# Mutational analysis of a minibinder against inorganic pyrophosphatase

The target is an inorganic pyrophosphatase from an unclassified member of the Parcubacteria group.

Target sequence: MDYSKLKIGDKTPDIIFALIEIPRGSSNKYEFDLQYETIRLDRVLHSAVYYPGDYGLVPETISDDGDPADILVIISHKTFPGCLLRVKPIGLLLMEDGGKKDFKILGVAYDDPVYTNINSYNDLPNHLIKQVVNFFETYKVLEGKTTKVLGWEDAITAKEYIQKVHNKYLQSRNKP

Starting minibinder sequence: QPLASDEAVRRAASALRFFLPPPGSGPLSPEELRSLARAIRRRPFARQFSDEDVRRIARALREN

Predicted structure:
């Protein structure tokens, strides 16, 4: 799959596409491999944990580390590696990985009617939100790496972040 | 509530810098500190911090 042809969507930042790499419940950390144009197993997580939502990237974005922005999607039924779906952003997880900013967009699947009325991470069950925090705080401990969750920001901030990382991508295409 | 550690304040300022412009050069005036602290305070992220820690975060934004 040539993900470089995927678009962020015409209704950005209110509705965006996400390319799923890792389905909910997986301890396999799948990643898109640009060289082979396929989903590659990066590693099996060292801790006895699993992704609490469908996890992937937002097309046409560049985050601070040069990679596309990360997104966790809440959906009734898990998807699969390589699935493209529409997402409504509902929050932003502020965190660090190895001391560097590593924000995660939280969204709900736009085409999942169970989540139609979810507009903020505060509209989700509190324990689910705690599970997301706990997962990202701990999932690399046995790999000898430090992550730190700093807190949540709202949907407005998530959309601002999306716009900024999308603008950075557009700027990189337009450099002389 | 207890004061946040200096490290927690620094991390908070670093994260918020993405969304808040740094203050101008030179010492913060009382008005500038108050304005920046209000911008920080309204964010959901800031609910974990006391008013004193929010002021410390505002000062730290100049350093990050």
């Amino acid at each position: 799959m040539d993900y470089s042809k995927l678009k962020i969507g015409d209704k950005t930042p209110d509705i965006i596409f996400a390319l799923i790499e890792i389905p909910r419940g997986s301890s396999n950390k799948y990643e898109f491999d640009l060289q082979y144009e396929t989903i590659r197993l990066d590693r099996v997580l060292h801790s006895a944990v699993y992704y609490p939502g469908d996890y992937g990237l937002v097309p046409e974005t560049i985050s601070d580390d040069g990679d596309p922005a990360d997104i966790l999607v809440i959906i009734s039924h898990k998807t699969f590696p390589g699935c493209l779906l529409r997402v409504k952003p509902i929050g932003l997880l502020l965190m660090e990985d190895g001391g560097k900013k590593d924000f995660k967009i939280l969204g709900v699947a736009y085409d999942d009617p169970v989540y139609t009325n979810i507009n903020s991470y505060n509209d989700l069950p509190n324990h689910l939100i705690k599970q997301v925090v706990n997962f990202f705080e701990t999932y690399k401990v046995l790999e000898g790496k430090t992550t730190k969750v700093l807190g949540w920001e709202d949907a407005i901030t998530a959309k601002e972040y999306i716009q900024k990382v999308h603008n950075k991508y557009l700027q990189s295409r337009n450099k002389p | 509530q207890p004061l946040a550690s200096d490290e927690a304040v620094r991390r908070a300022a670093s994260a918020l810098r993405f969304f808040l412009p740094p203050p101008g050069s030179g010492p913060l005036s009382p008005e500038e500190l108050r304005s920046l602290a209000r911008a920080i305070r309204r964010r959901p992220f800031a609910r974990q911090f006391s008013d004193e820690d929010v002021r410390r975060i505002a000062r730290a934004l100049r350093e990050n």

All structures and binding effects described here are computed, not measured.

## 1. S14H and F19L

Bottom line on S14H with F19L: poorer predicted binding than the parent sequence, meaning the best design so far, here the starting one. In the binder's first helix, Ser14 only grazes target Lys101, whereas Phe19 lies against target Leu92, Phe103, Thr157, Glu160 and Tyr161. Leucine may fill this largely hydrophobic site less fully, but the variant has no reliable pose and neither mutation is isolated. Both are dropped.

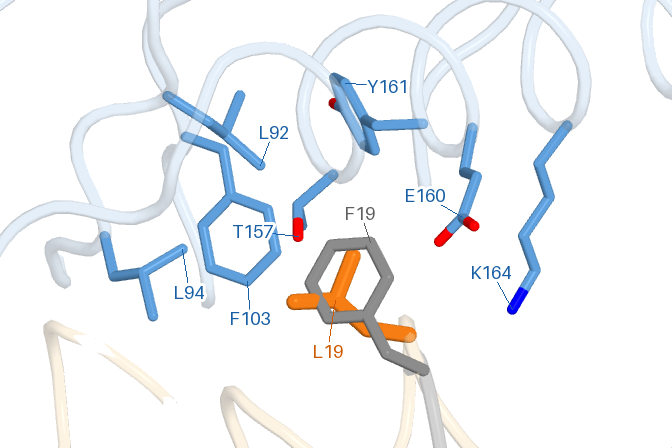
F19L near target Leu92, Phe103, Thr157 and Tyr161, with the old side chain in gray, the new one in orange and target residues in blue. These views use one predicted model apiece and draw its polar contacts as dashes; the discussion ignores those that don't recur across predictions.

## 2. A15L

Engineered into the parent sequence, the A15L mutation is predicted to loosen binding greatly. Binder Ala15, in the first helix, rests on target Phe103. Leucine is a chemically reasonable partner for that ring, yet the variant cannot be placed with confidence, and the contacts leave the loss unexplained. The parent sequence stands.

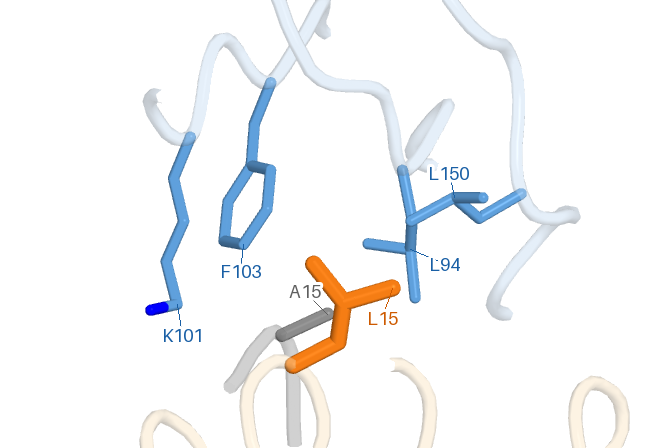
A15L near target Leu94, Lys101, Phe103 and Leu150.

## 3. Q48Y

Q48Y likely makes the binder, in the model, a far looser one than the parent sequence. Gln48, in a binder loop, hydrogen-bonds to the backbone of target Leu150. A rigid tyrosine ring may be unable to reproduce the geometry of that flexible amide, although no dependable pose is available to check. Gln48 stays.

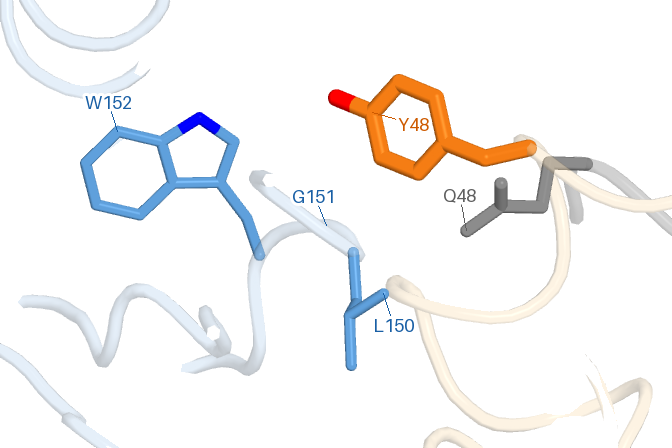
Q48Y beside target Leu150, Gly151 and Trp152.

## 4. S14A and A15K

Bottom line on S14A with A15K: much poorer predicted binding. Binder Ser14 has little contact to lose, while lysine in place of Ala15 would bring a positive charge toward target Phe103 and Lys101. That mismatch is a plausible cause, but the bound arrangement is uncertain and the mutations cannot be separated. Neither is kept.

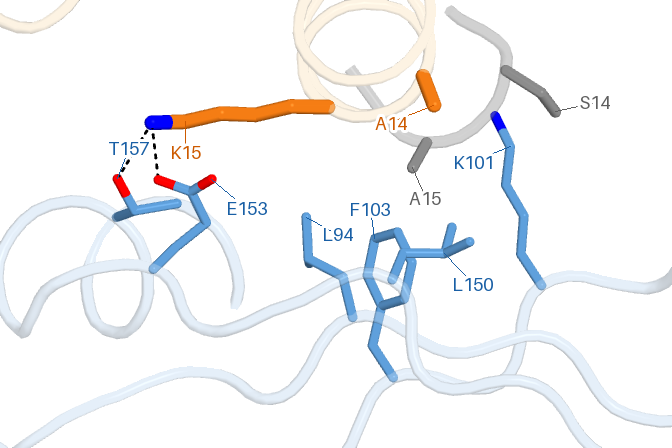
A15K and S14A near target Leu94, Lys101, Phe103 and Leu150.

## 5. F19N

Introduced into the parent sequence, the F19N mutation loosens predicted binding. A small polar amide replaces the binder ring that covers target Leu92, Phe103 and Tyr161, and no convincing pose remains. Together with the Leu19 variant, this single change suggests that the site favors a large nonpolar side chain. Phe19 is retained.

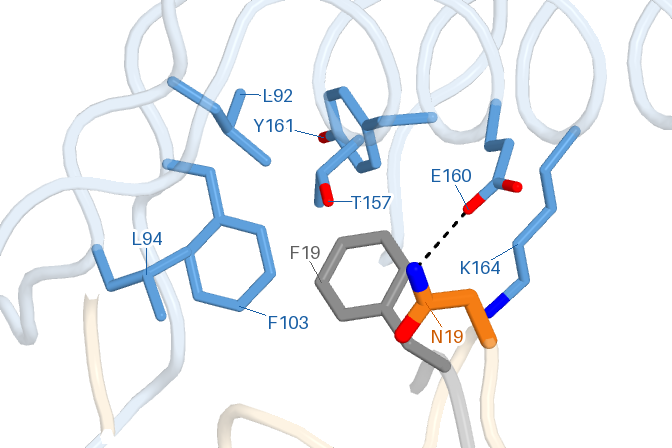
F19N among target Leu92, Phe103, Thr157, Glu160 and Tyr161.

## 6. P44N

P44N is expected to make the binder far looser than the parent sequence. Binder Pro44 touches target Asp154 and lies between Arg43 and Phe45, which both engage target Glu153. Because proline restricts the backbone, it may hold this loop in shape for its neighbors, though the variant yields no trustworthy pose to confirm this. Pro44 stays.

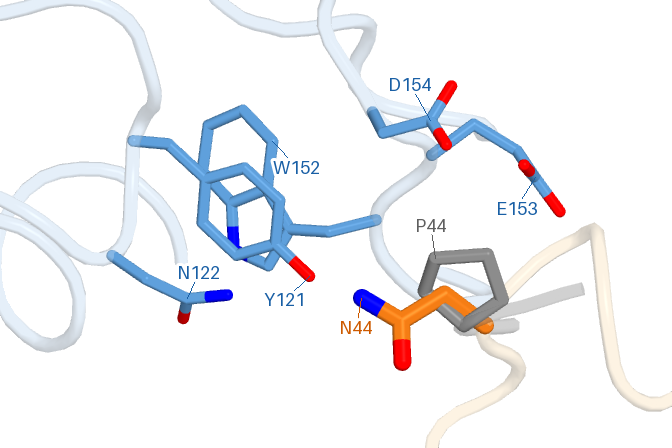
P44N, with the variant laid onto the earlier design's pose, near target Trp152, Glu153 and Asp154.

## 7. S14D and F45W

Bottom line on S14D with F45W: greatly improved predicted binding. In the binder loop, Phe45 contacts target Leu94, Leu150, Gly151 and Glu153, with backbone hydrogen bonds to Trp152 and Glu153. Trp45 keeps the packing on Leu94, Leu150 and Glu153 and hydrogen-bonds to Glu153, but gives up Gly151 and Trp152. An indole offers both a broad face and a hydrogen-bond donor, which may suit this mix of leucines and an acid.

Binder Asp14 sits close to target Glu96, a like-charge pairing that offers no obvious benefit. Nearby, the salt bridge to Glu96 passes from binder Arg11 to Arg10, and binder Ala12 takes over from Arg11 against target Leu150. In the loop, Pro44 replaces Arg43 in packing on target Glu153. The gain cannot be assigned to either mutation alone, and both enter the parent sequence.

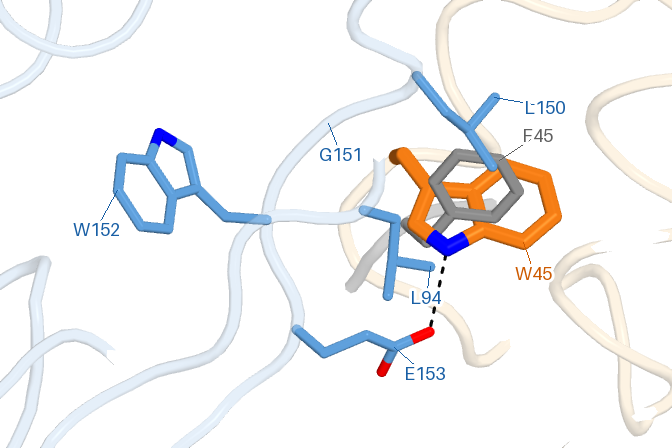
F45W beside target Leu94, Leu150, Gly151, Trp152 and Glu153.

## 8. F18E

Engineered into the parent sequence, the F18E mutation tightens predicted binding. Binder Phe18, in the first helix, lies against target Phe103, Tyr161 and Lys164 and makes a backbone hydrogen bond with Lys164. Glu18 preserves that bond and the Phe103 contact, reaches target Lys101, and forms salt bridges with both lysines. These charge pairs appear to outweigh the loss of the ring and the proximity of target Asp64. F18E is carried forward.

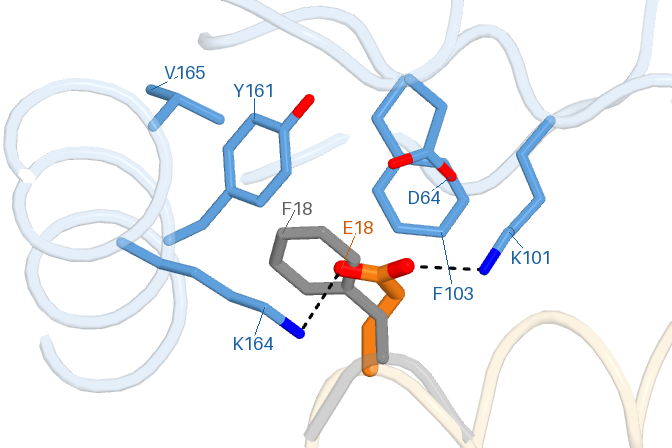
F18E among target Asp64, Lys101, Phe103, Tyr161 and Lys164.

## 9. R11E and E18R

R11E with E18R likely makes the binder, as modelled, far looser than the parent sequence. Binder Arg11 lies on target Glu96 and Lys148, so glutamate there would face another acid. Arginine at binder position 18 would face target Lys101 and Lys164 in place of the salt bridges. Either reversal could be responsible for a variant that has no settled pose, and both are discarded.

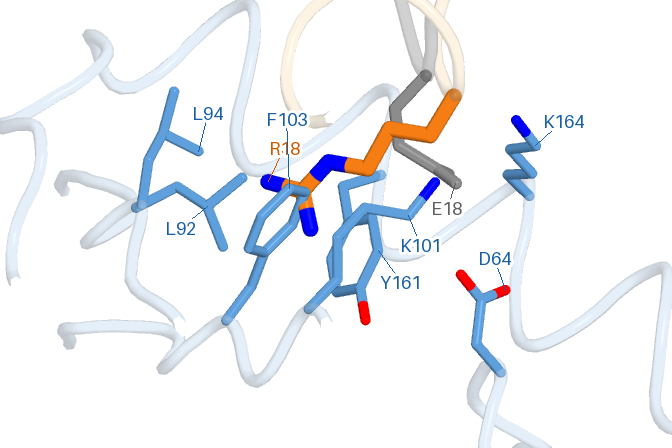
E18R, with the variant laid onto the earlier design's pose, near target Asp64, Lys101, Phe103 and Lys164.

## 10. R11H and A15I

Bottom line on R11H with A15I: poorer predicted binding. Binder His11 keeps the contacts of arginine with target Glu96 and Lys148 and adds Leu150. Ile15 extends beyond target Phe103 to Leu94, Met95, Glu96 and Leu150, and binder Asp14 gains a backbone hydrogen bond with target Lys101. These added contacts do not explain the decline. Losing the positive charge beside Glu96 may matter, as may placing a β-branched residue in a helix. The parent sequence is unchanged.

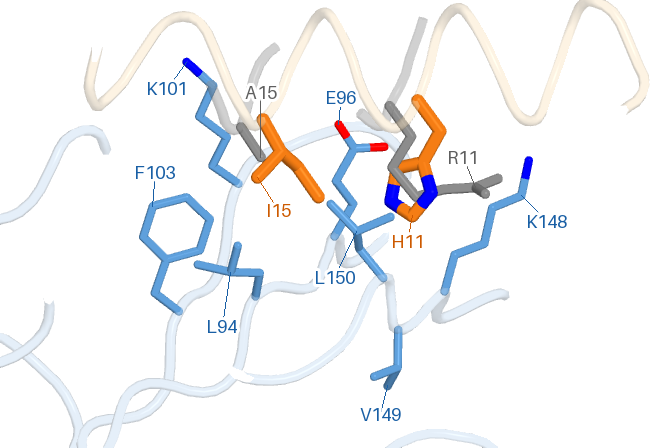
A15I and R11H near target Leu94, Glu96, Phe103, Lys148 and Leu150.

## 11. A15F and I57V

Built into the parent sequence, the A15F and I57V mutations are predicted to loosen binding sharply. A rigid ring at binder position 15 may fit poorly where alanine meets target Phe103. Ile57, in the binder's third helix, has no persistent target contact, so shortening it would presumably act through the fold. With no reliable pose, the two possibilities remain unresolved, and neither mutation is kept.

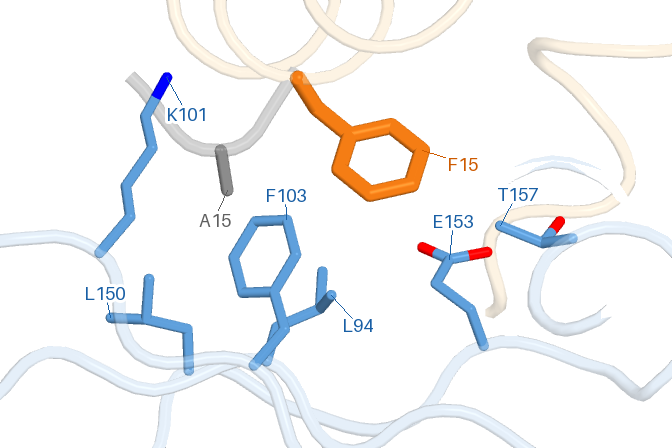
A15F near target Leu94, Lys101, Phe103 and Leu150.

## 12. A15N and E18K

A15N with E18K is expected to give a far looser binder than the parent sequence, and the variant cannot be positioned with confidence. Binder Asn15 would set a polar amide against target Phe103, while Lys18 would replace attraction to target Lys101 and Lys164 with repulsion. Both variants with a base at position 18 fare badly, consistent with a preference for an acid, although each carries a second mutation. The pair is dropped.

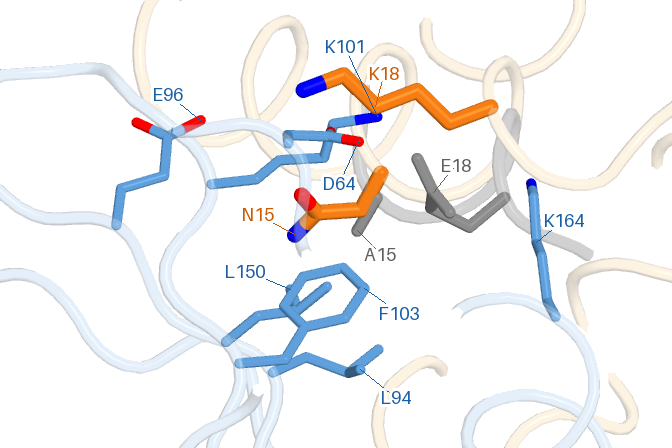
E18K and A15N, with the variant laid onto the earlier design's pose, near target Lys101, Phe103 and Lys164.

## 13. R11K and D14E

Bottom line on R11K with D14E: much poorer predicted binding, with no dependable pose. Both mutations conserve charge. Lysine, however, lacks the flat guanidinium group of binder Arg11, which lies on target Glu96 and Lys148, and the longer Glu14 could bring its charge nearer to Glu96. Side-chain shape and reach therefore seem to matter here. Arg11 and Asp14 remain.

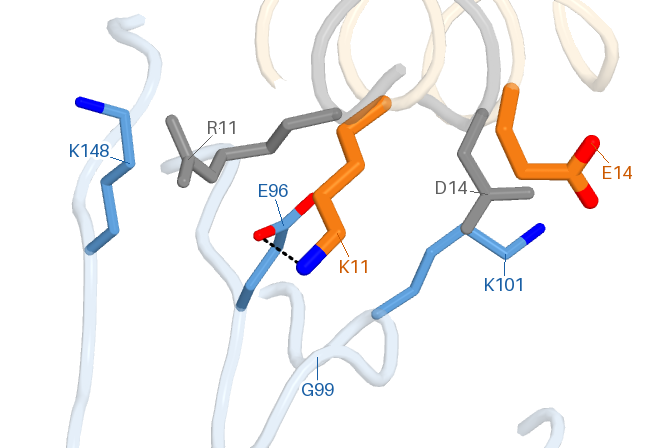
R11K and D14E near target Glu96, Lys101 and Lys148.

## 14. R11I and R43M

Placed in the parent sequence, the R11I and R43M mutations greatly loosen predicted binding. Each removes a positive charge near a target acid. Binder Arg11 adjoins target Glu96, and loop residue Arg43 forms a salt bridge with target Glu153 and a hydrogen bond with Thr157. Nonpolar side chains cannot supply such bonds, but the pose is uncertain and each mutation's share is unknown. Both arginines are retained.

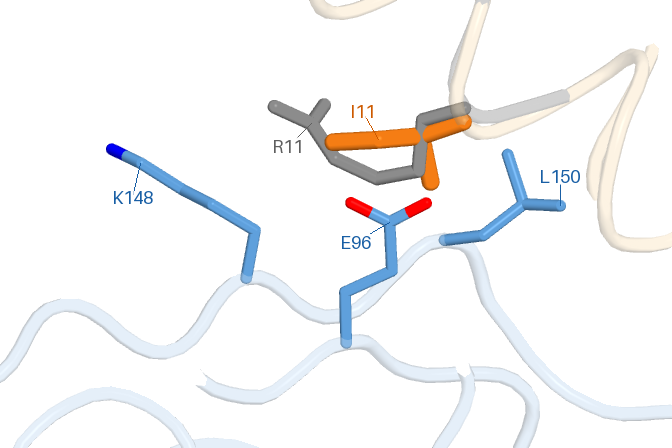
R11I, with the variant laid onto the earlier design's pose, near target Glu96, Lys148 and Leu150.

## 15. A15L

A15L likely makes the binder, in the model, a tighter one than the parent sequence. Where binder Ala15 touches only target Phe103, Leu15 also reaches Leu94, Met95, Glu96, Lys101 and Leu150. Covering this partly hydrophobic surface seems to compensate for two losses in the binder loop: the Arg43 hydrogen bond to target Thr157 and the Trp45 contact with target Leu94.

The same mutation is strongly unfavorable in variant 2. The parent sequence has since acquired S14D, F18E and F45W, so the value of leucine depends on its background, though which change enables it is unknown. A15L is carried forward.

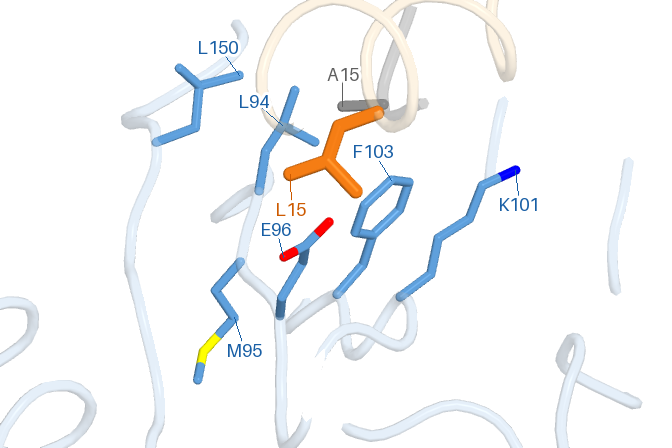
A15L among target Leu94, Met95, Glu96, Lys101, Phe103 and Leu150.

## 16. L15V and Q48T

Bottom line on L15V with Q48T: much poorer predicted binding. Both binder side chains become shorter and β-branched. Valine may not span the surface from target Leu94 to Lys101 as leucine does, and threonine may fall short of the target Leu150 backbone that Gln48 bonds to. No credible pose distinguishes these explanations, and both mutations are discarded.

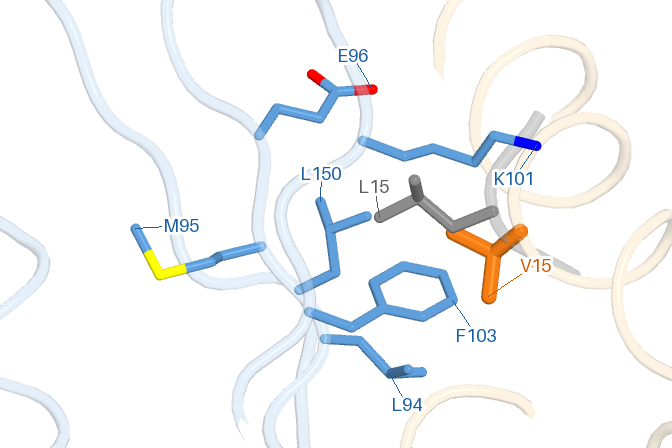
L15V near target Leu94, Met95, Glu96, Phe103 and Leu150.

## 17. R10M and L15I

Engineered into the parent sequence, the R10M and L15I mutations loosen predicted binding. Binder Arg10 forms a salt bridge with target Glu96, whereas Met10 makes no lasting contact. Ile15 keeps target Leu94, Glu96, Phe103 and Leu150 but loses Met95 and Lys101, and binder Glu18 no longer packs against target Tyr161 and Lys164. The missing charge pair and the reduced packing may both contribute. Neither mutation is kept.

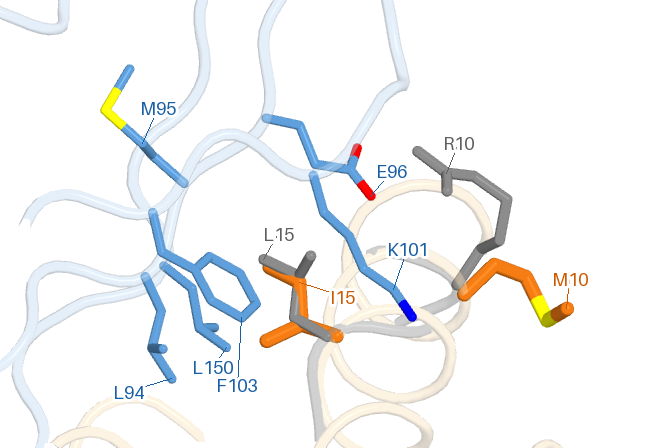
L15I and R10M near target Leu94, Met95, Glu96, Lys101, Phe103 and Leu150.

## The resulting design and the target's preferences

The best design overall is variant 15, carrying S14D, A15L, F18E and F45W. Its interface is modelled with confidence, and its predicted binding is far better than that of the starting design.

Final sequence: QPLASDEAVRRAADLLREFLPPPGSGPLSPEELRSLARAIRRRPWARQFSDEDVRRIARALREN

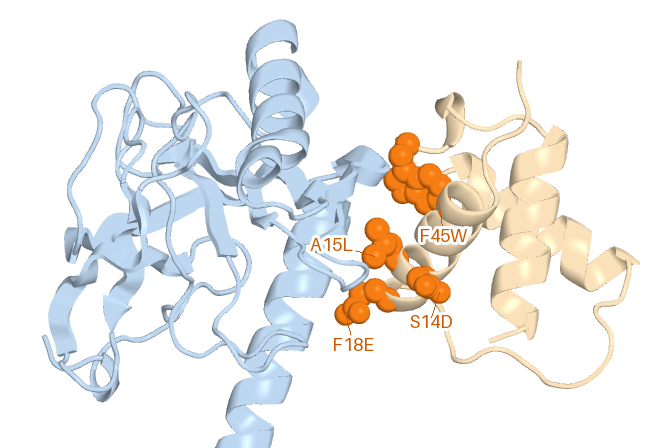
The final complex, with the target in pale blue, the binder in pale orange and side chains that differ from the start as orange spheres.

On the binder's first helix, the predictions favor a hydrophobic center flanked by complementary charges. Phe19 and, in the final background, Leu15 cover the target surface around Leu92, Leu94, Phe103 and Leu150, with Ala12 also touching Leu150. Glutamate at binder position 18 pairs with target Lys101 and Lys164, while Arg10 and Arg11 both form salt bridges with target Glu96 in the final model. Asp14 accompanies a large gain, but its own value is untested.

In the binder loop, the predictions favor Arg43 and a large aromatic residue at 45 against target Glu153, with Pro44 between them. Trp45 and Phe49 pack on target Leu150, whose backbone hydrogen-bonds to binder Gln48.

The clearest changes to avoid, each tested alone, are F19N, P44N and Q48Y. Paired mutations also argue, less directly, against a base at binder position 18, replacement of the interface arginines, and polar, aromatic or β-branched residues at 15. Finally, the predictions favor judging each mutation in its current background, since leucine at 15 hurts one parent sequence and helps another.